The target was a response regulator receiver domain-containing protein from Bacteroidota.

Target sequence: MRILIIEDEDLNARRLKRLLEELEPNCEILQIIDTVKDAVSWLNLNNSPDLITMDICLADGVSFSIFDQSIIKCPIIFTTAYDEYTFRAFSNNSVSIEYLMKPIQKDELAASLNKIKLYLGKEDLFPVFNSRNLRGDYK

Starting minibinder sequence: SDEVYKILLELARLYHEFLLEVAKESEDKKSKKERFEVIKKVAEEFEGRFEKIYKKLDKFPDELAELNESGELTFFMILMVHGPERILN

Modelled complex:
Amino acid sequence: MRILIIEDEDLNARRLKRLLEELEPNCEILQIIDTVKDAVSWLNLNNSPDLITMDICLADGVSFSIFDQSIIKCPIIFTTAYDEYTFRAFSNNSVSIEYLMKPIQKDELAASLNKIKLYLGKEDLFPVFNSRNLRGDYK
Amino acid sequence: SDEVYKILLELARLYHEFLLEVAKESEDKKSKKERFEVIKKVAEEFEGRFEKIYKKLDKFPDELAELNESGELTFFMILMVHGPERILN
């Protein structure tokens, strides 16, 4: 499992790297990136990771601004120091963005990784969605 | 069913709109505290719209469980960050 870490605080990045290596001993941490600018550059110049962990707030802005500047084709686990009530509408349902409150707890990270592994263990889902002709439905 | 997929596409469009609004409103902020306040503000503004869609999805718990186990819901999370148009085109 090839993992990109986007986090601007060194202690948080080192803790997350350690936890990922404990939970996925065969993983490769491709890089630790601390800005929106450098994340966009890396994503545009490199093959897709299997997973991105992404802090919501970085040194140079909110990480959501990456999505206008790069195409991400892998799952994302968001991390945040902010109160989970920011994403209250997402966390009360069976369909939600994967996010974790800092400091990252090992058991919560393990649960998120298990969901990611279900996705990565499946065949490409793009043909399934394209065969349903869902392009017309969203316009 | 096609109904569940349509509702999930509505959700993905709303998430994308939410993420764009946060990015736009936080562009001129200089501190993490100010950026978190933008996130809170925009989340509160979008809360009713998210709740409306989730109430539709709550009618299909078995189908959502099947989609979760197949990994299809994780794929919808990818659609959420870019909007369906950029991924399904």

All structures and binding outcomes here were predicted by computation, and none was checked by experiment.

The first candidate made the mutation K32L in helix 2 of the starting binder, where Lys32 formed salt bridges with the target's Asp8 and Glu9 and lay against Cys57. In the presence of K32L, predicted binding appeared greatly diminished. The variant could not be placed reliably on the target, so its contacts were unknown, but the likely cause was the loss of a positive charge facing the acidic pair. The starting design remained the template, meaning the best design so far and the basis of the next candidate.

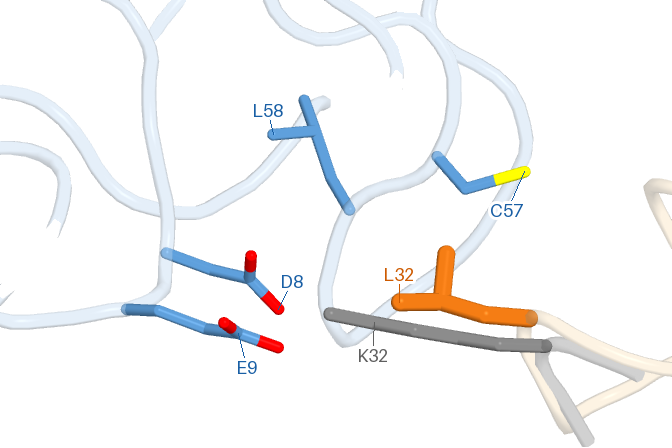
K32L laid onto the template's pose, with the old side chain gray, the new one orange, and target Asp8, Glu9, Cys57 and Leu58 blue. These views use one predicted model apiece and draw its polar contacts as dashes; the discussion ignores those that don't recur across predictions.

L64G removed a helix 3 side chain that rested on the target's Val95. With this mutation, the binder was expected to bind less tightly, and leucine stayed. Gly64 only grazed target Ser94, while the binder's Leu8 lost its contact with Val95 and its Tyr54 lost a hydrogen bond to that residue's backbone. Glycine probably took away hydrophobic cover and may have loosened the helix.

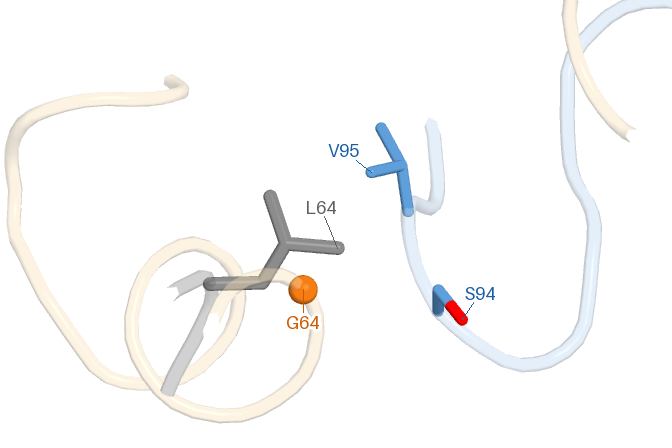
L64G beside target Ser94 and Val95.

Y15E put an acid in helix 1, where Tyr15 touched the target's Phe90 and Ile97. The variant's affinity was estimated to be close to the template's, and it was not adopted. Glu15 kept the Phe90 contact and gave up Ile97, but hydrogen-bonded to target Ser94, which may have offset the lost aromatic surface.

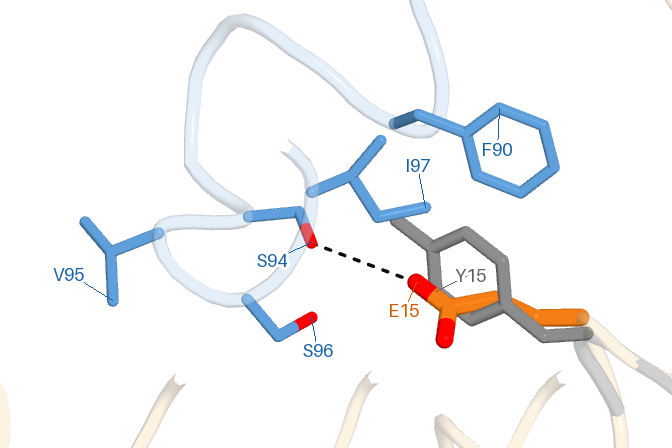
Y15E with target Phe90, Ser94 and Ile97.

Y54F removed the hydroxyl from Tyr54 in helix 2, a residue that contacted the target's Phe90, Asn93 and Val95 and hydrogen-bonded to the Val95 backbone. Were the binder to take on Y54F, the predicted result would be no change in binding, so the template kept tyrosine. Phe54 lay against target Ser91 and Asn92 instead, suggesting that the hydrogen bond was dispensable.

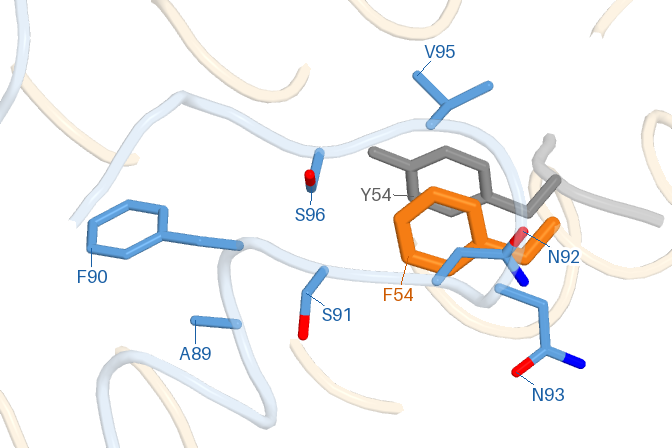
Y54F along the target stretch from Ala89 to Ser96.

H82N changed His82 in helix 4, which hydrogen-bonded to the backbone of the target's Phe67 and Ile72 and pressed against both, as well as Ile71. Once H82N was introduced, the design became a tighter binder in the prediction and took over as the template. Asn82 retained only the bond and packing with Ile72. Elsewhere, binder Val81 reached target Ile72 and binder Leu20 met target Asp68. A smaller polar group may have satisfied this loop's backbone while letting its neighbours settle closer.

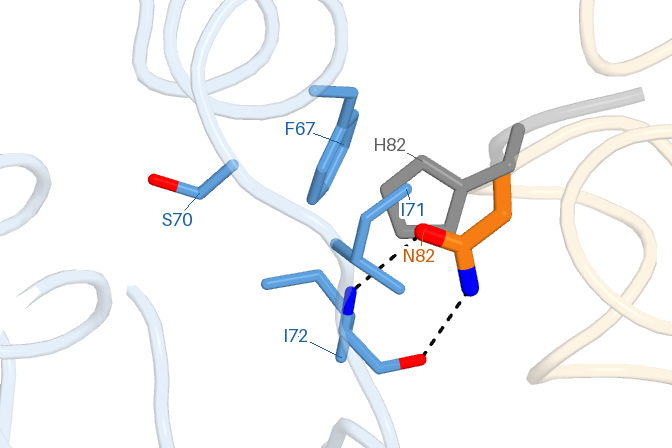
H82N with target Phe67, Ser70, Ile71 and Ile72.

L19R placed a charge in helix 1, where Leu19 sat against the target's Phe64 and Phe67. In its presence, modelled binding appeared sharply diminished, and the mutation was dropped. Arg19 still touched both rings and made a salt bridge with target Asp68, but binder Leu20 lost Asp68, and binder Ala23 lost target Phe64 and Ser65. The salt bridge probably could not repay the cost of fitting a long, charged side chain into an aromatic patch.

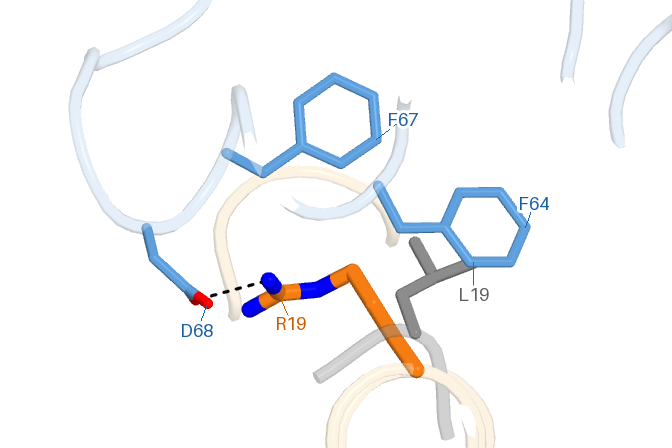
L19R with target Phe64, Phe67 and Asp68.

L64M returned to the binder's Leu64, which in this template only brushed the target's Val95. With L64M, the binder was expected to bind about as tightly, and leucine was retained. Met64 lay against target Ser94 and Val95. Taken with the glycine result, this suggested that the position benefited from a sizeable nonpolar side chain whose exact shape mattered little.

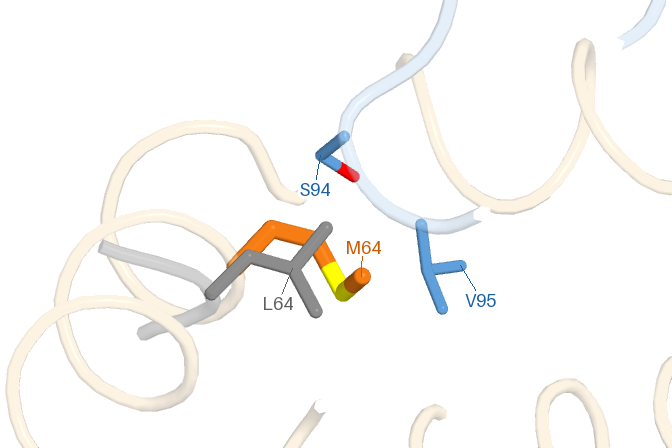
L64M beside target Ser94 and Val95.

R13K exchanged one basic residue for another in helix 1, where Arg13 leaned on the target's Tyr138. Affinity was estimated to be near that of the template, which stayed as it was. Lys13 made no lasting contact with the target, and binder Lys6 also parted from Tyr138, so these particular contacts seemed to contribute little.

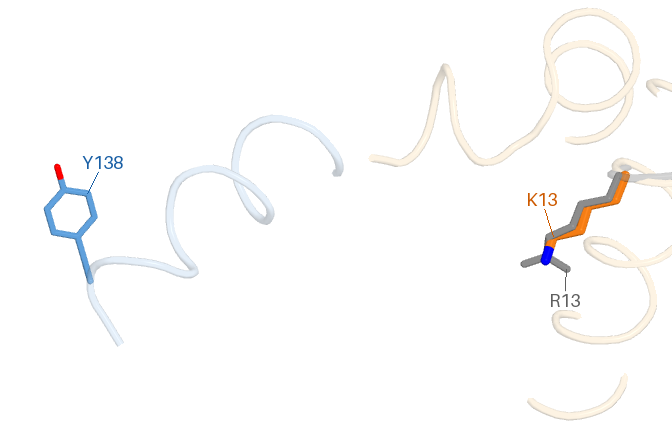
R13K near target Tyr138.

Y54W enlarged the ring of the binder's Tyr54, then touching the target's Phe90 and Val95 and bonded to the Val95 backbone. Were the binder to take on this mutation, no change in binding would be expected, and it was not carried forward. Trp54 kept the backbone bond, presumably through its indole NH, and shifted its packing to target Ala89 and Asn92. The site apparently had room for different aromatic rings.

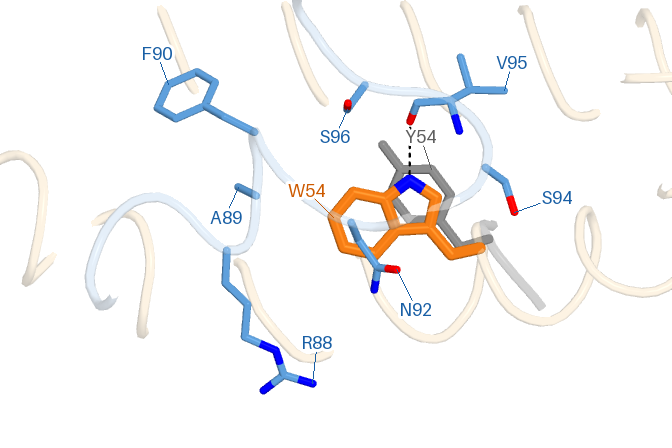
Y54W with target Ala89, Phe90, Asn92 and Val95.

E37M replaced Glu37 in helix 2, which had no consistent contact with the target. Once it was introduced, the design was predicted to be neither a tighter nor a weaker binder, and glutamate stayed. Met37 did not engage the target either, as would be expected of a position outside the interface.

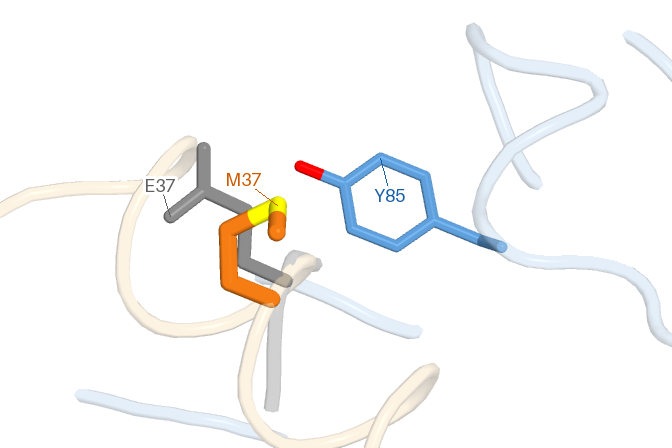
E37M shown with target Tyr85.

Y5F trimmed the hydroxyl from Tyr5 in helix 1, which lay against the target's Phe129 and Arg132. In the presence of Y5F, computed binding appeared unaffected, leaving the template unchanged. Phe5 met the same residues, so the ring alone seemed sufficient for those contacts.

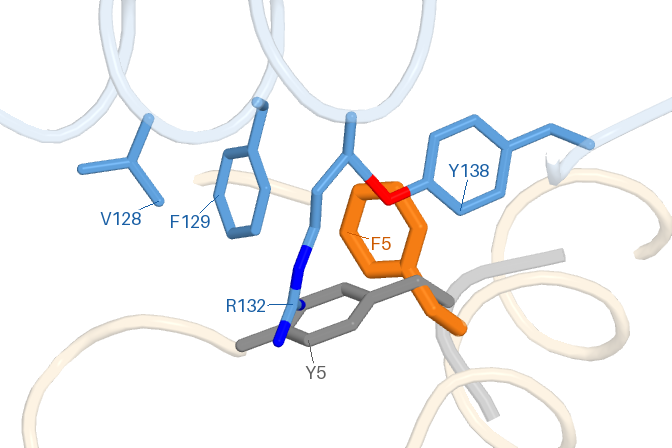
Y5F with target Val128, Phe129, Arg132 and Tyr138.

F36T put a small polar residue in helix 2, where Phe36 covered the target's Cys57 and Tyr82. With F36T, the binder was expected to bind just as tightly, and the mutation was set aside. Thr36 held on to Tyr82 and traded Cys57 for target Glu84. A large ring was apparently not essential here, perhaps because the partly polar surroundings also suited threonine.

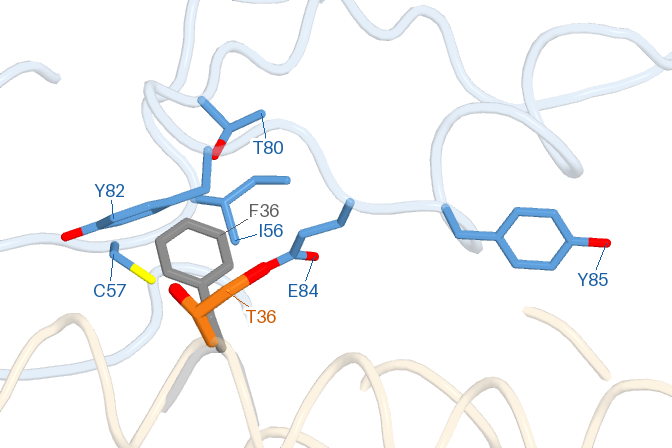
F36T with target Cys57, Tyr82 and Glu84.

N82Y put a ring back at binder position 82, where asparagine touched the target's Ile72 and bonded to its backbone. The variant's affinity was estimated to be lower than the template's, so Asn82 remained. Tyr82 spread over target Phe67, Ile72, Lys73 and Ile76 and bonded to the Cys74 backbone, while binder Val81 lost its hold on Ile72 and Ile76. Both histidine and tyrosine had fared worse than asparagine, suggesting that a ring here made its extra contacts at its neighbour's expense.

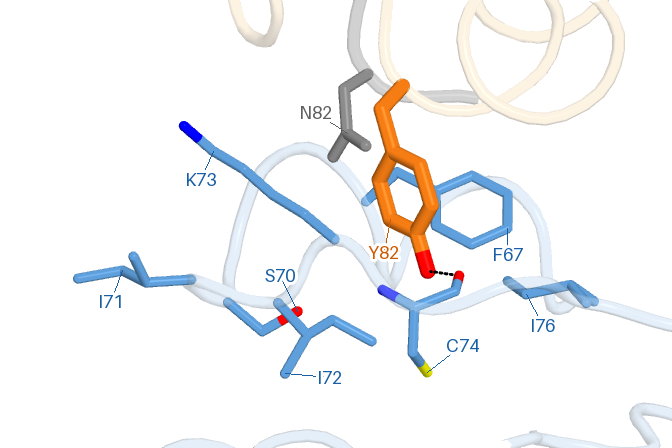
N82Y among target Phe67, Ile72, Lys73, Cys74 and Ile76.

M77Q introduced an amide in helix 4, where Met77 rested against the target's Ile97 and Glu98. Were the binder to take on M77Q, the predicted result would be an improvement in binding, and this candidate became the template. Gln77 contacted target Ser96 and Ile97 and hydrogen-bonded to the Ser96 backbone, although binder Tyr54 lost its bond to target Val95. Glutamine has roughly methionine's reach and probably helped by giving the loop backbone a polar partner.

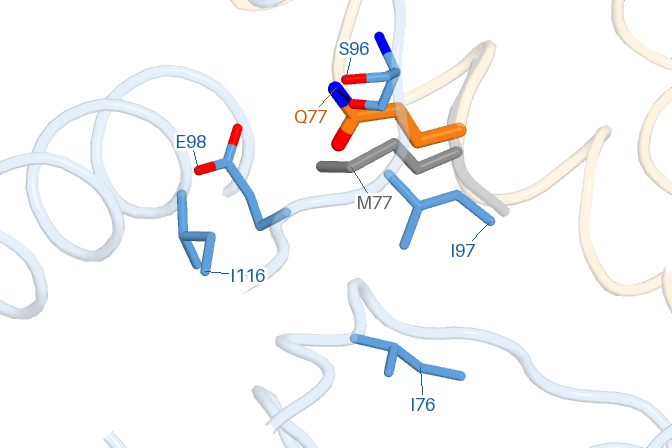
M77Q with target Ser96, Ile97 and Glu98.

E85I altered the binder's C-terminal loop, where Glu85 lay against the target's Tyr138. Once E85I was introduced, the design became a weaker binder in the prediction, and glutamate was kept. Ile85 found no stable partner on the target, and binder Leu9 lost contact with target Leu134. A branched hydrophobic residue may have suited this loop poorly and unsettled the packing against the target's tail.

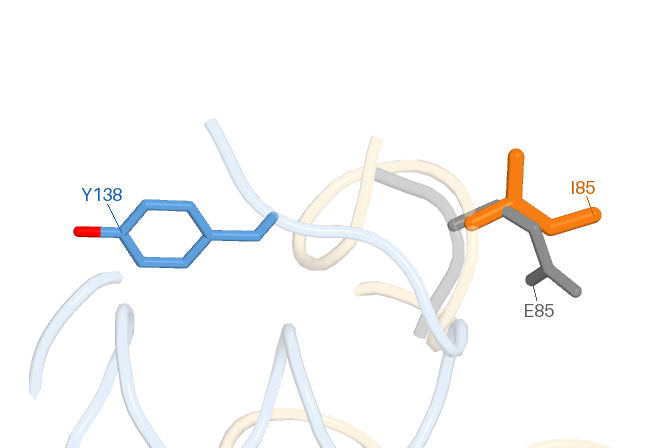
E85I near target Tyr138.

R35M removed the charge of Arg35 in helix 2, which hydrogen-bonded to the backbone of the target's Leu58 and ran along Gly61 and Val62. In its presence, predicted binding appeared unaffected, and the template kept arginine. Met35 lost the bond but preserved the packing and added target Cys57, so a long side chain lying along this loop may have mattered more than its charge.

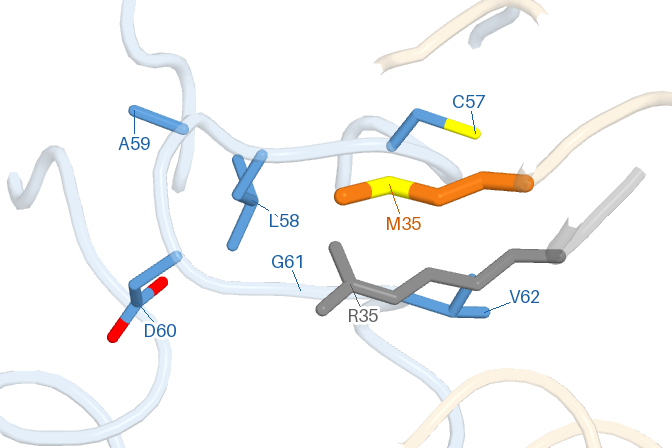
R35M beside the target loop from Cys57 to Val62.

L67M changed Leu67 in helix 3, a residue with no persistent target contact. With L67M, the binder was expected to bind as tightly as before, and the mutation was not taken up. Met67 likewise stayed clear of the target, so this conservative exchange probably had little to act on.

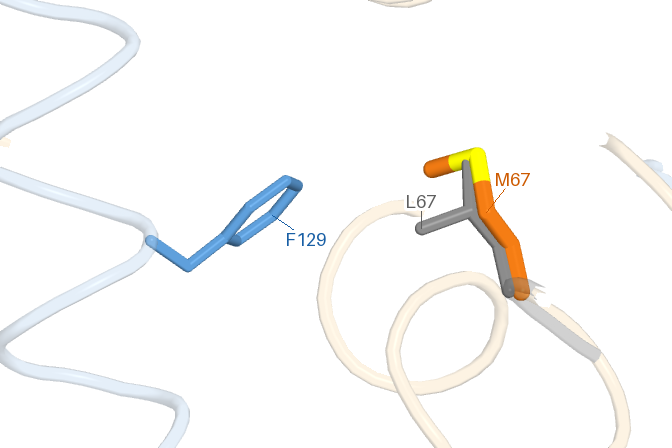
L67M shown with target Phe129.

F76I replaced Phe76 in helix 4, which did not regularly touch the target in this template. The variant's estimated affinity was close to the template's, and phenylalanine stayed. Ile76 reached target Phe129, while binder Gln77 lost its packing against target Ser96 and Ile97. The gains and losses may have cancelled out.

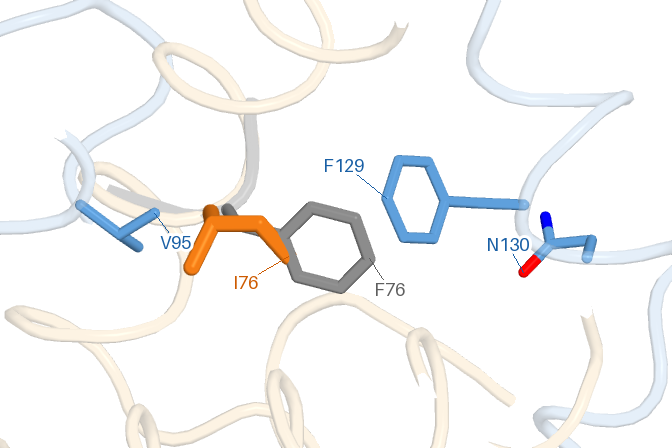
F76I with target Val95, Phe129 and Asn130.

Y54W was tried again on the template containing M77Q, where Tyr54 touched the target's Asn92 and Val95 without a hydrogen bond. Were the binder to take on tryptophan here, predicted binding would be essentially unchanged, so tyrosine remained. Trp54 met target Phe90 and bonded to the Val95 backbone, but the binder's Leu73 and Gln77 lost packing along the same target loop. As in the earlier candidates at this position, the choice of ring seemed to matter little.

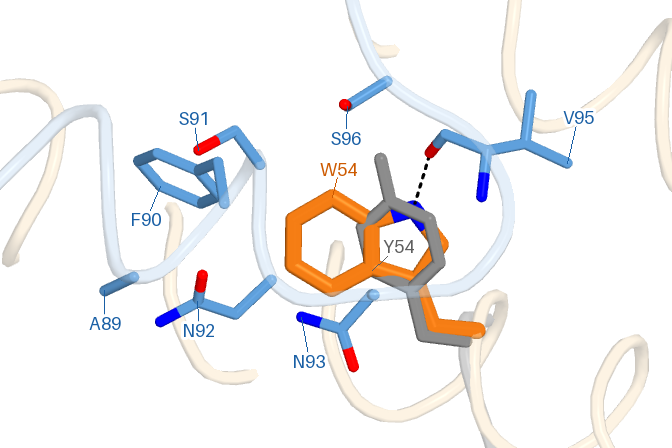
Y54W with target Phe90, Asn92, Val95 and Ser96.

The best design overall carried H82N and M77Q. It was predicted to bind far better than the starting design, and its interface was modelled with confidence.

Final sequence: SDEVYKILLELARLYHEFLLEVAKESEDKKSKKERFEVIKKVAEEFEGRFEKIYKKLDKFPDELAELNESGELTFFQILMVNGPERILN

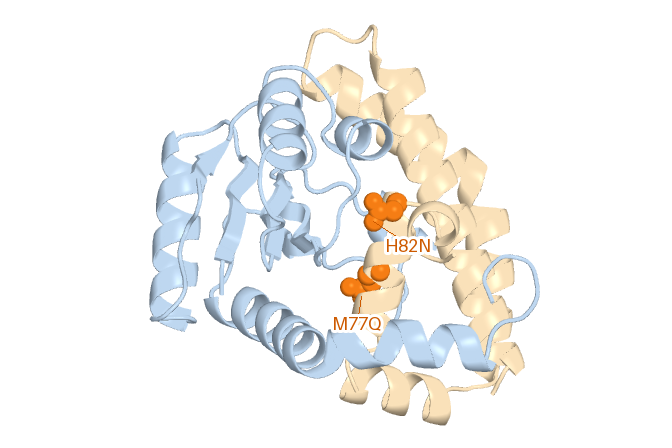
The whole final complex, with the target pale blue, the binder pale orange, and the side chains changed by H82N and M77Q as orange spheres.

Overall, the predictions favored a binder that covered the target's hydrophobic patches and offered polar partners to its acids and loop backbones. The clearest preferences were for Lys32 opposite target Asp8 and Glu9, and for nonpolar Leu19 against target Phe64 and Phe67. In helix 4, amides were favored at binder positions 77 and 82, with glutamine bonding to the backbone of target Ser96 and compact asparagine to that of Ile72. Position 64 did well with leucine or methionine near target Val95, and position 85 did better with glutamate than isoleucine beside target Tyr138. The binder's Thr74, Phe75, Ile78 and Val81 supplied further packing around target Pro75, Ile76 and Tyr119, although none was varied.

The predictions tolerated the single substitutions tried at binder positions 5, 13, 15, 35, 36, 37, 67 and 76, and each aromatic tried at 54, without rewarding them. They argued most strongly against replacing the charge at 32 with a hydrophobic residue or bringing arginine to 19, and also against glycine at 64, a ring at 82 and isoleucine at 85. Extra contacts alone were a poor guide: Arg19 and Tyr82 each gained some while their neighbours lost packing, and both lowered predicted binding.